Side-chain swaps in a nanobody against a Panagrolaimus ZP domain-containing protein

The target, which may be a single domain of this protein: MINFRLIFYGVILTFLSQNFVESQPSFEMDNGLIGVPDIQCNSDTIEMRFKTKKKFTGKIFVQGHYGNPECKVDYGQVAKDGRPVGGIKLSHGACDMDRQRMIRPEGMQFSTVIVISFHPLFVTKVDRAFHINCLYREADQTVNQELEVR

The starting nanobody: QVQLVESGGGLAKPGGSLRLSCVATGTDSRDFYIGWYRQAPGKDRELVAEIFSWGSTYYADSVKGRFTISRDDAKNAVYLQMSDLKSEDTAVYYCNIDRFDFNGAKAFYEDYWGQGTRVTVSS

The two are predicted to dock like this:
């Protein structure tokens, strides 16, 4: 004796829940960073340089300042002549860069978050963000730090 | 014209040590980034260690704590001290020098490679 009434309710609910696979149409990039970015803490600028597996045709920008041309470098415009490298140079205090006077040790700290994006339209799994710190101490001592964010 | 000459490869036993050398001619080593790559048979070339123009260093996770990169600007030379060698370290090791700069989206990039030096780690 088959009880057909109970079959109707259980099957419908189970299939609806299981059929919603969260499809992440992750755009797979056959590219990515080689090693870690090189940070140069100059007296009036912060420079970031990076290498990629293939030509870089993406963007590098200060987090929260994607719409500001002074805070972004767009490599998509030179894709035919692209190189497997990129960089950004920021004047101290530009693009809302944080500036703190340090007490222990005495000095100045400039910090920002820089994003490297590999696709012109989509966030990709190879995209990276870095928290950059340049610490300037007395007697011309400098310390750079970078921490991958995310 | 930039030329790179690697030396110091050879046969080692597991747990042994080797010191690779790379001497550059035709350039000032302070103008560029210097690294060691390796390529095992049938695999892609991979970055092993790099020393940046500021003297900061990078190491692949597979070699951290075992390998040390250093430079001698007076000799225009870069060294890779390899310790606690393992069979997976067997590869041809290449010295690489690159120089790049940028102005906005315009990038200048040159790279130079040595011929490689073979390292074999076997019991």
């Amino acid at each position: 004796m088959i009880n057909f009434r109970l079959i109707f309710y259980g099957v419908i609910l189970t299939f609806l829940s299981q059929n919603f696979v969260e499809s992440q149409p992750s755009f797979e990039m056959d590219n990515g960073l080689i090693g870690v970015p090189d940070i140069q803490c100059n007296s009036d600028t912060i420079e970031m340089r990076f290498k990629t597996k293939k030509k870089f045709t993406g963007k590098i920008f200060v987090q929260g300042h994607y719409g500001n041309p002074e805070c972004k470098v767009d490599y998509g415009q030179v894709a035919k002549d692209g190189r497997p490298v990129g960089g950004i140079k920021l004047s101290h205090g530009a693009c809302d860069m944080d500036r703190q006077r340090m007490i222990r040790p005495e000095g100045m700290q400039f910090s920002t978050v820089i994003v490297i994006s590999f696709h012109p339209l989509f966030v990709t799994k190879v995209d990276r963000a870095f928290h950059i710190n340049c610490l300037y101490r007395e007697a011309d001592q400098t310390v750079n730090q970078e921490l991958e964010v995310r | 014209q930039v030329q790179l000459v690697e030396s110091g490869g050879g046969l080692a036993k597991p747990g042994g040590s080797l010191r690779l050398s790379c001497v550059a001619t035709g350039t000032d080593s302070r103008d560029f980034y210097i690294g060691w790559y390796r390529q095992a048979p049938g695999k892609d070339r991979e970055l092993v260690a790099e020393i940046f123009s500021w003297g900061s260093t990078y190491y692949a996770d597979s070699v951290k704590g075992r390998f040390t990169i250093s430079r001698d600007d007076a000799k225009n030379a870069v060294y890779l001290q390899m310790s606690d060698l393992k069979s997976e370290d067997t590869a041809v090791y290449y010295c690489n020098i690159d120089r790049f700069d940028f102005n906005g989206a315009k990038a200048f990039y040159e790279d130079y490679w040595g011929q490689g030096t073979r390292v074999t780690v076997s019991s």

The site spans target strands carrying Asp38, Arg49, Phe50, Lys51 and Val85 to Lys89, with loops at Ile34 to Pro37 and Arg83 to Pro84, and a helical Tyr75. It mixes charged side chains with nonpolar patches. The nanobody reaches it mainly through its three binding loops, CDR1, CDR2 and CDR3.

Every structure and outcome here is computed, and none is measured. Numbering runs sequentially along each chain rather than by an antibody scheme. Swapped residues always belong to the nanobody, and the residues they touch belong to the target.

1. Tyr33Phe + Asp98Ile. In the starting design, Tyr33 in CDR1 hydrogen-bonds to Asp38 and packs against it and Arg49, while Asp98 in CDR3 forms a salt bridge with Lys51. The pair is predicted to boost binding greatly and is carried forward. The nanobody shifts, setting Phe33 against Arg49, Phe50, Lys51 and Val85, and Ile98 against Pro84 and Val85. Nonpolar packing probably outweighs the lost polar bonds, which must compete with water, though neither swap can be credited alone.

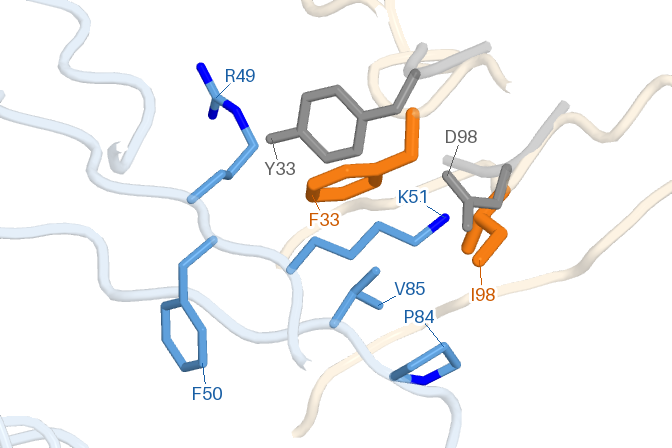
Tyr33Phe + Asp98Ile near target Arg49, Phe50, Lys51, Pro84 and Val85, with the old binder laid onto the new pose, old side chains gray, new ones orange and target residues blue. Here and below, any dashes link polar atoms that lie close in one sampled model; only those that persist from model to model count as bonds in the text.

2. Asn103Pro + Ala107Leu. In CDR3 of the best design so far, Asn103 has no steady contact and Ala107 rests on Tyr75. This variant is predicted to bind better, so both swaps stay. Pro103 meets Val73 and Tyr75, and Leu107 grazes Arg83. The pose moves again, bringing the nanobody's Phe52 onto target Val36 and Asp38. Proline restricts the backbone and may steady the loop in a useful shape.

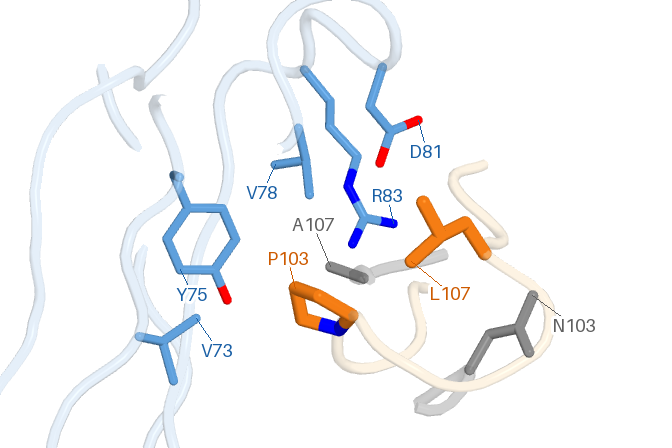
Asn103Pro + Ala107Leu near target Val73, Tyr75 and Arg83, with the old binder laid onto the new pose.

3. Phe32Tyr + Trp54Ser. Phe32 in CDR1 lies against Arg49. Trp54 in CDR2 now hydrogen-bonds to the Ile39 backbone and to Gln145, which it also packs against. Together the swaps are predicted to boost binding, and both join the best design so far. Tyr32 keeps the packing and adds a hydrogen bond to Arg49, whereas Ser54 has no lasting contact. The added bond may account for the gain, and the tryptophan's contacts appear dispensable.

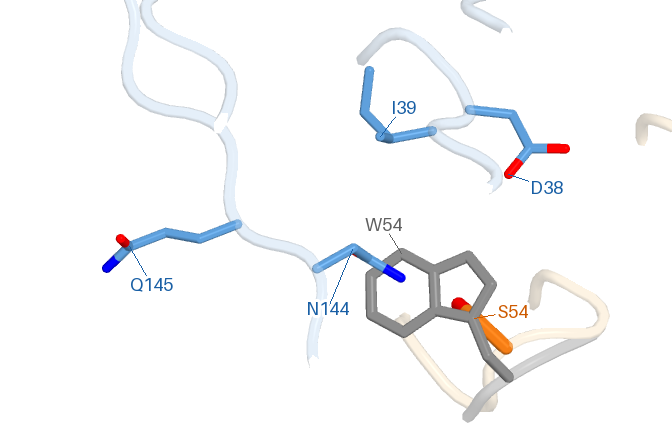
Trp54Ser beside target Asp38, Ile39, Asn144 and Gln145.

4. Phe52Tyr + Phe100Trp. Phe52 in CDR2 covers Val36 and Asp38, and Phe100 in CDR3 sits against Arg49 and Val85. The variant is predicted to bind worse and is dropped. Tyr52 trades packing on Val36 for a hydrogen bond to its backbone, and Trp100 extends to Gly86. The nanobody's Phe33 loses touch with target Asp38, so the larger side chains may disturb a neighbor's fit.

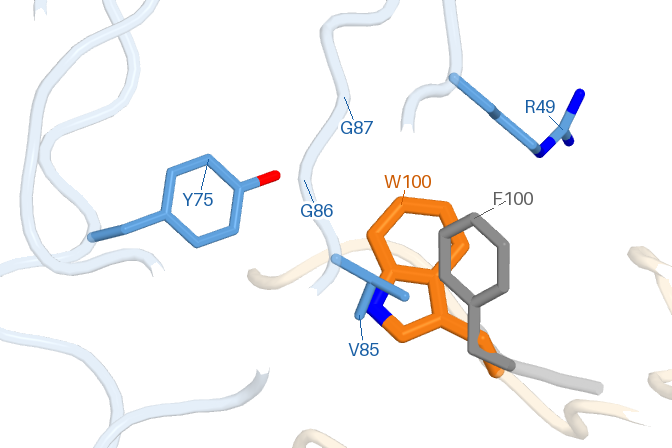
Phe100Trp among target Arg49, Tyr75, Val85, Gly86 and Gly87.

5. Tyr32Ser + Tyr109Trp. Tyr32 packs on and hydrogen-bonds to Arg49, while Tyr109 in CDR3 lies across Arg83, Pro84 and Val85. These swaps are predicted to diminish binding and are not kept. Trp109 covers the same residues as tyrosine, but Ser32 only brushes Asp38 and Arg49. The lost hold on Arg49 is the most visible explanation, although tryptophan may carry its own cost.

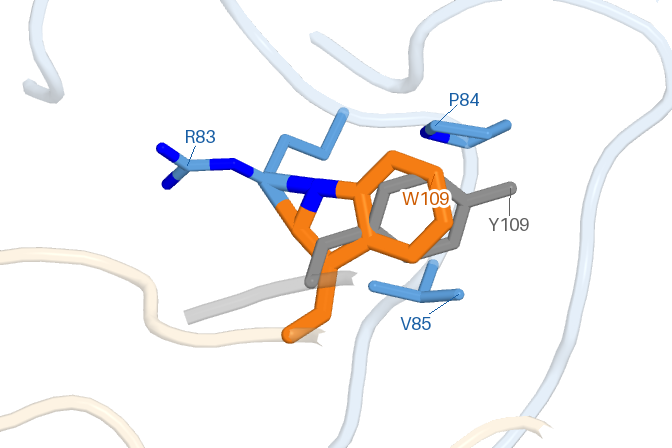
Tyr109Trp against target Arg83, Pro84 and Val85.

6. Phe52Pro + Tyr109Trp. The ring of Phe52 contacts Val36 and Asp38, and that of Tyr109 contacts Arg83 to Val85. Predicted binding is much worse, and the pair is discarded. Trp109 again keeps its partners, while Pro52 retains only Asp38. Since the previous variant also carries Trp109 and loses less, proline probably does much of the damage, by uncovering Val36 or constraining CDR2.

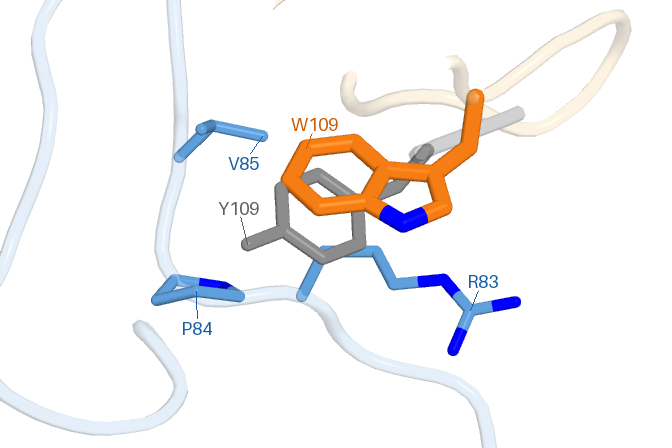
Tyr109Trp in this variant, with target Arg83, Pro84 and Val85.

7. Phe102Asn + Tyr109Leu. Phe102 in CDR3 spans Glu47, Arg49, Gly87, Ile88 and Lys89, and Tyr109 covers Arg83 to Val85. The change is predicted to diminish binding sharply and is left behind. The model cannot place this nanobody reliably, so no new contacts can be described. Removing both broad rings plausibly leaves CDR3 poorly anchored, but their shares cannot be separated.

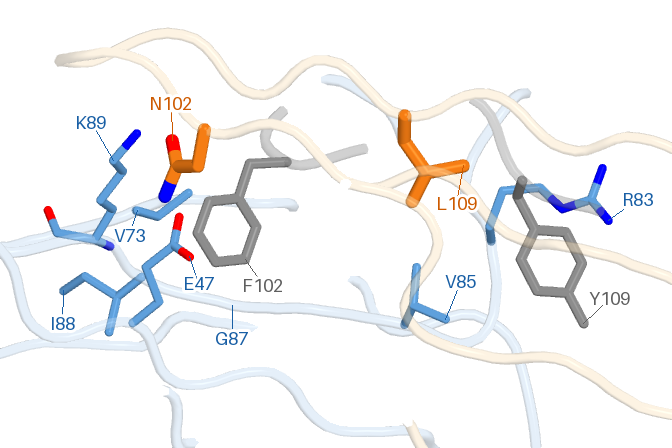
Phe102Asn + Tyr109Leu, with target Glu47, Arg83, Val85 and Gly87 to Lys89.

8. Tyr58Thr + Tyr109Val. Tyr58 in CDR2 rests on Gly35 and Val36, and Tyr109 on Arg83 to Val85. This variant is predicted to bind far worse and is set aside. In a shifted pose, Thr58 touches Ile34 instead and Val109 misses Pro84. The nanobody's Tyr32 also loses its packing on target Arg49. Short, branched side chains may be unable to support the original pose at both target loops.

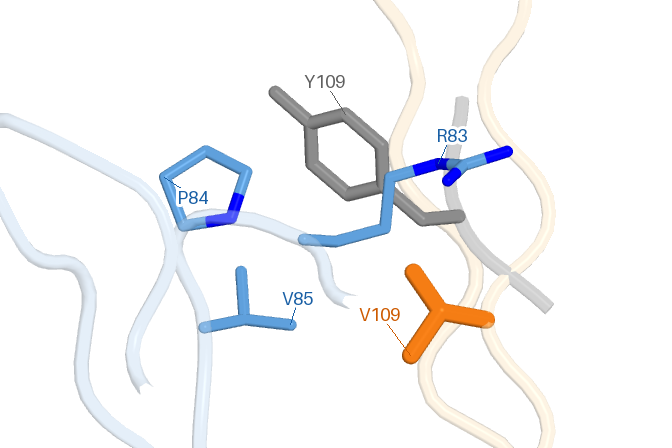
Tyr109Val next to target Arg83, Pro84 and Val85.

9. Phe33Thr + Tyr58Leu. Phe33 sits against Asp38, Arg49, Phe50 and Lys51, while Tyr58 meets Gly35 and Val36. The swaps are predicted to diminish binding greatly, and neither is retained. Thr33 makes no steady contact, Leu58 moves to Ile34, and the shifted nanobody's Phe102 comes off target Arg49. Threonine is probably too small to fill the central space that phenylalanine occupies.

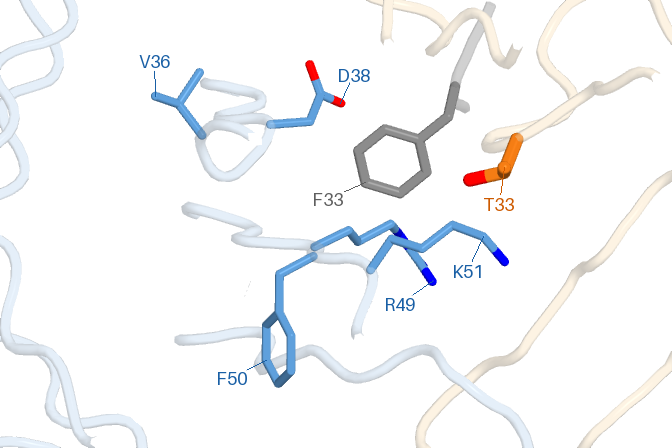
Phe33Thr facing target Asp38, Arg49, Phe50 and Lys51.

10. Ser56Tyr + Phe100His. Ser56 in CDR2 has no regular partner, and Phe100 packs on Arg49 and Val85. The pair is predicted to bind much worse and goes no further. Tyr56 reaches Gly35, and His100 hydrogen-bonds to Tyr75 and, through a backbone contact, to Arg49. However, the pose changes and the nanobody's Phe52 leaves target Val36 and Asp38. The new polar bonds apparently do not repay the displaced packing.

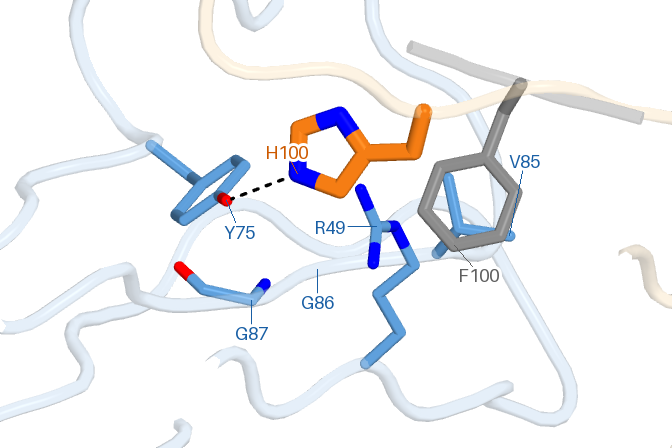
Phe100His among target Arg49, Tyr75, Val85 and Gly86.

11. Tyr32Asn + Phe52Gln. Tyr32 holds Arg49 by packing and a hydrogen bond, and Phe52 lies on Val36 and Asp38. Binding is predicted to be worse, so the best design so far stands. Asn32 touches Arg49 without the bond. Gln52, like Tyr52 earlier, hydrogen-bonds to the Val36 backbone but stops packing on that residue, suggesting that nonpolar cover is worth more here.

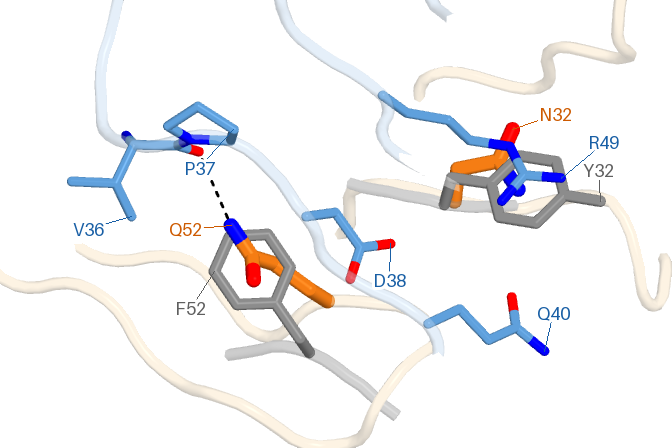
Tyr32Asn + Phe52Gln near target Val36, Asp38 and Arg49.

12. Phe100Gln + Pro103Met. Phe100 contacts Arg49 and Val85, while Pro103 now only skims Val73 and Tyr75. This combination is predicted to diminish binding steeply and is dropped. Gln100 hydrogen-bonds to Arg49 but gives up Val85, Met103 finds no steady partner, and the nanobody shifts. Lost nonpolar packing and a looser CDR3 could each contribute.

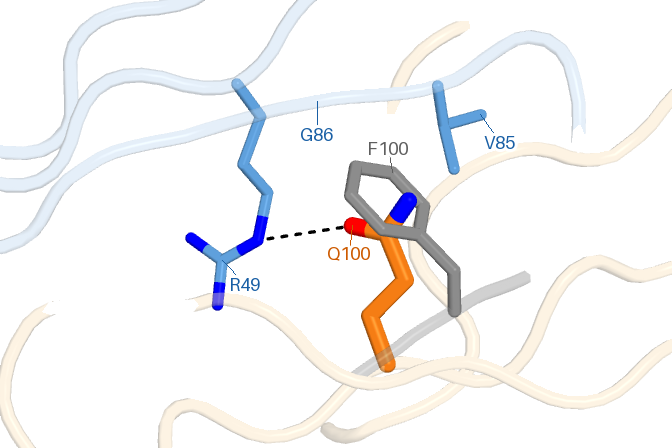
Phe100Gln beside target Arg49, Val85 and Gly86.

13. Phe100Leu + Tyr109Asn. Both original rings touch Val85, with Phe100 also on Arg49 and Tyr109 on Arg83 and Pro84. The variant is predicted to bind far worse and is not carried forward. No dependable pose emerges. Leucine is still nonpolar, so the small, polar Asn109 is a reasonable suspect, but there are no contacts to confirm this.

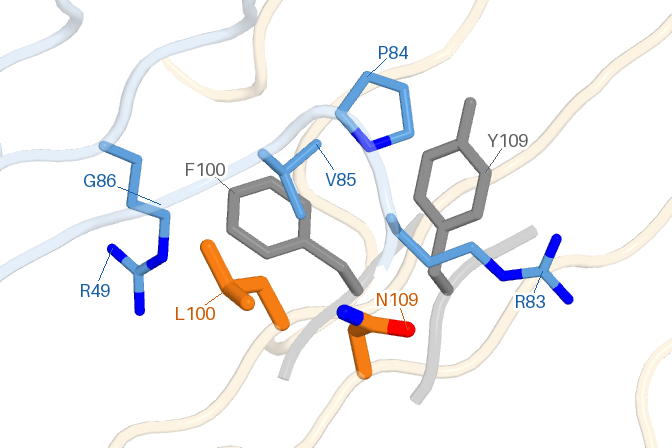
Phe100Leu + Tyr109Asn, with target Arg49 and Arg83 to Gly86.

14. Tyr32Asn + Phe33Trp. In CDR1, Tyr32 engages Arg49, and Phe33 lies against Asp38 and Arg49 to Lys51. The swaps are predicted to diminish binding, and neither is adopted. Trp33 preserves the packing and adds a hydrogen bond to Asp38, but Asn32 loses steady contact with the target. As with the earlier replacements of Tyr32, a weaker hold on Arg49 fits the result.

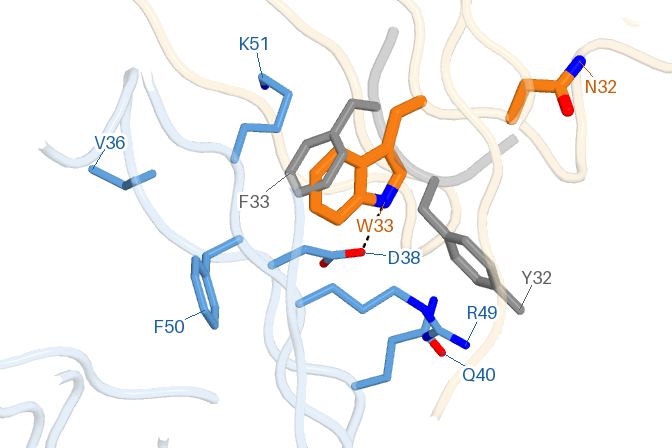
Tyr32Asn + Phe33Trp near target Asp38, Arg49, Phe50 and Lys51.

15. Pro103Arg + Leu107Lys. Pro103 lightly touches Val73 and Tyr75, and Leu107 leans on Arg83. Predicted binding is far worse, leaving the best design so far unchanged. Neither new side chain keeps a contact, and in the altered pose the nanobody's Tyr32 stops packing on target Arg49. Added positive charge is probably unwelcome on a site bearing Arg49, Lys51 and Arg83, and losing proline may also loosen the loop.

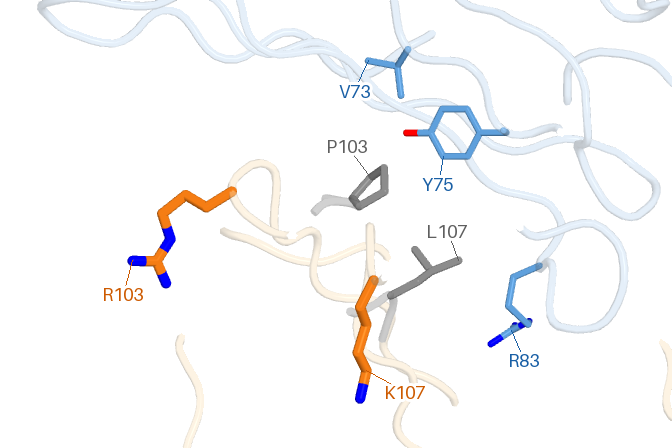
Pro103Arg + Leu107Lys near target Val73, Tyr75 and Arg83.

16. Tyr58Asn + Phe100Met. Tyr58 packs on Gly35 and Val36, and Phe100 on Arg49 and Val85. This variant is predicted to bind about as well as the best design so far and does not replace it. Asn58 keeps Val36, Met100 keeps both of phenylalanine's partners, and the nanobody's Glu50 gains a hydrogen bond to the target's Val36 backbone. Neither ring seems essential, though one swap could be offsetting the other.

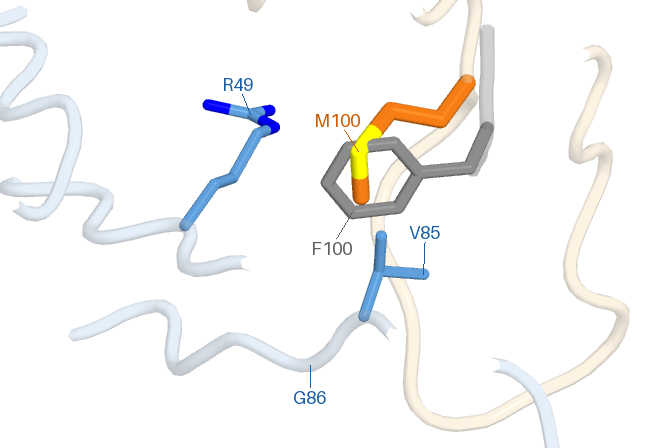
Phe100Met against target Arg49, Val85 and Gly86.

The best design overall is variant 3, carrying Phe32Tyr + Tyr33Phe + Trp54Ser + Asp98Ile + Asn103Pro + Ala107Leu. It has a confidently modelled interface and is predicted to bind far better than the starting nanobody.

Its sequence: QVQLVESGGGLAKPGGSLRLSCVATGTDSRDYFIGWYRQAPGKDRELVAEIFSSGSTYYADSVKGRFTISRDDAKNAVYLQMSDLKSEDTAVYYCNIIRFDFPGAKLFYEDYWGQGTRVTVSS

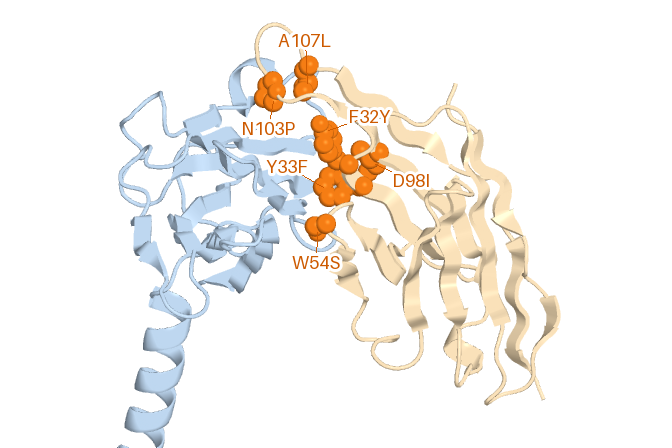
The whole final complex, with the target pale blue, the binder pale orange and the side chains that differ from the start as orange spheres.

The predictions favor a binder that surrounds target Arg49 with rings: Tyr32 with its hydrogen bond, Phe33 across the neighboring strand residues, Phe100 toward Val85, and Phe102 toward Gly87 to Lys89. Methionine appears acceptable at binder position 100. Target Lys51 is met by packing from the binder's Ile98, a salt bridge from its Glu50 and a hydrogen bond from its framework Tyr37.

At the edges, the predictions favor the binder's Phe52 on target Val36 and Asp38, and its Tyr109 across target Arg83 to Val85. In CDR3 they also prefer proline at 103 and leucine at 107. Binder position 54 can be small, and 58 tolerates asparagine in a variant that keeps contact with target Val36.

Because the swaps come in pairs, each single-position preference is an inference. With that caution, the predictions argue against shrinking the binder's rings at 32, 33, 102 and 109, adding positive charge at 103 and 107, and trading nonpolar packing at 52 or 100 for a hydrogen bond.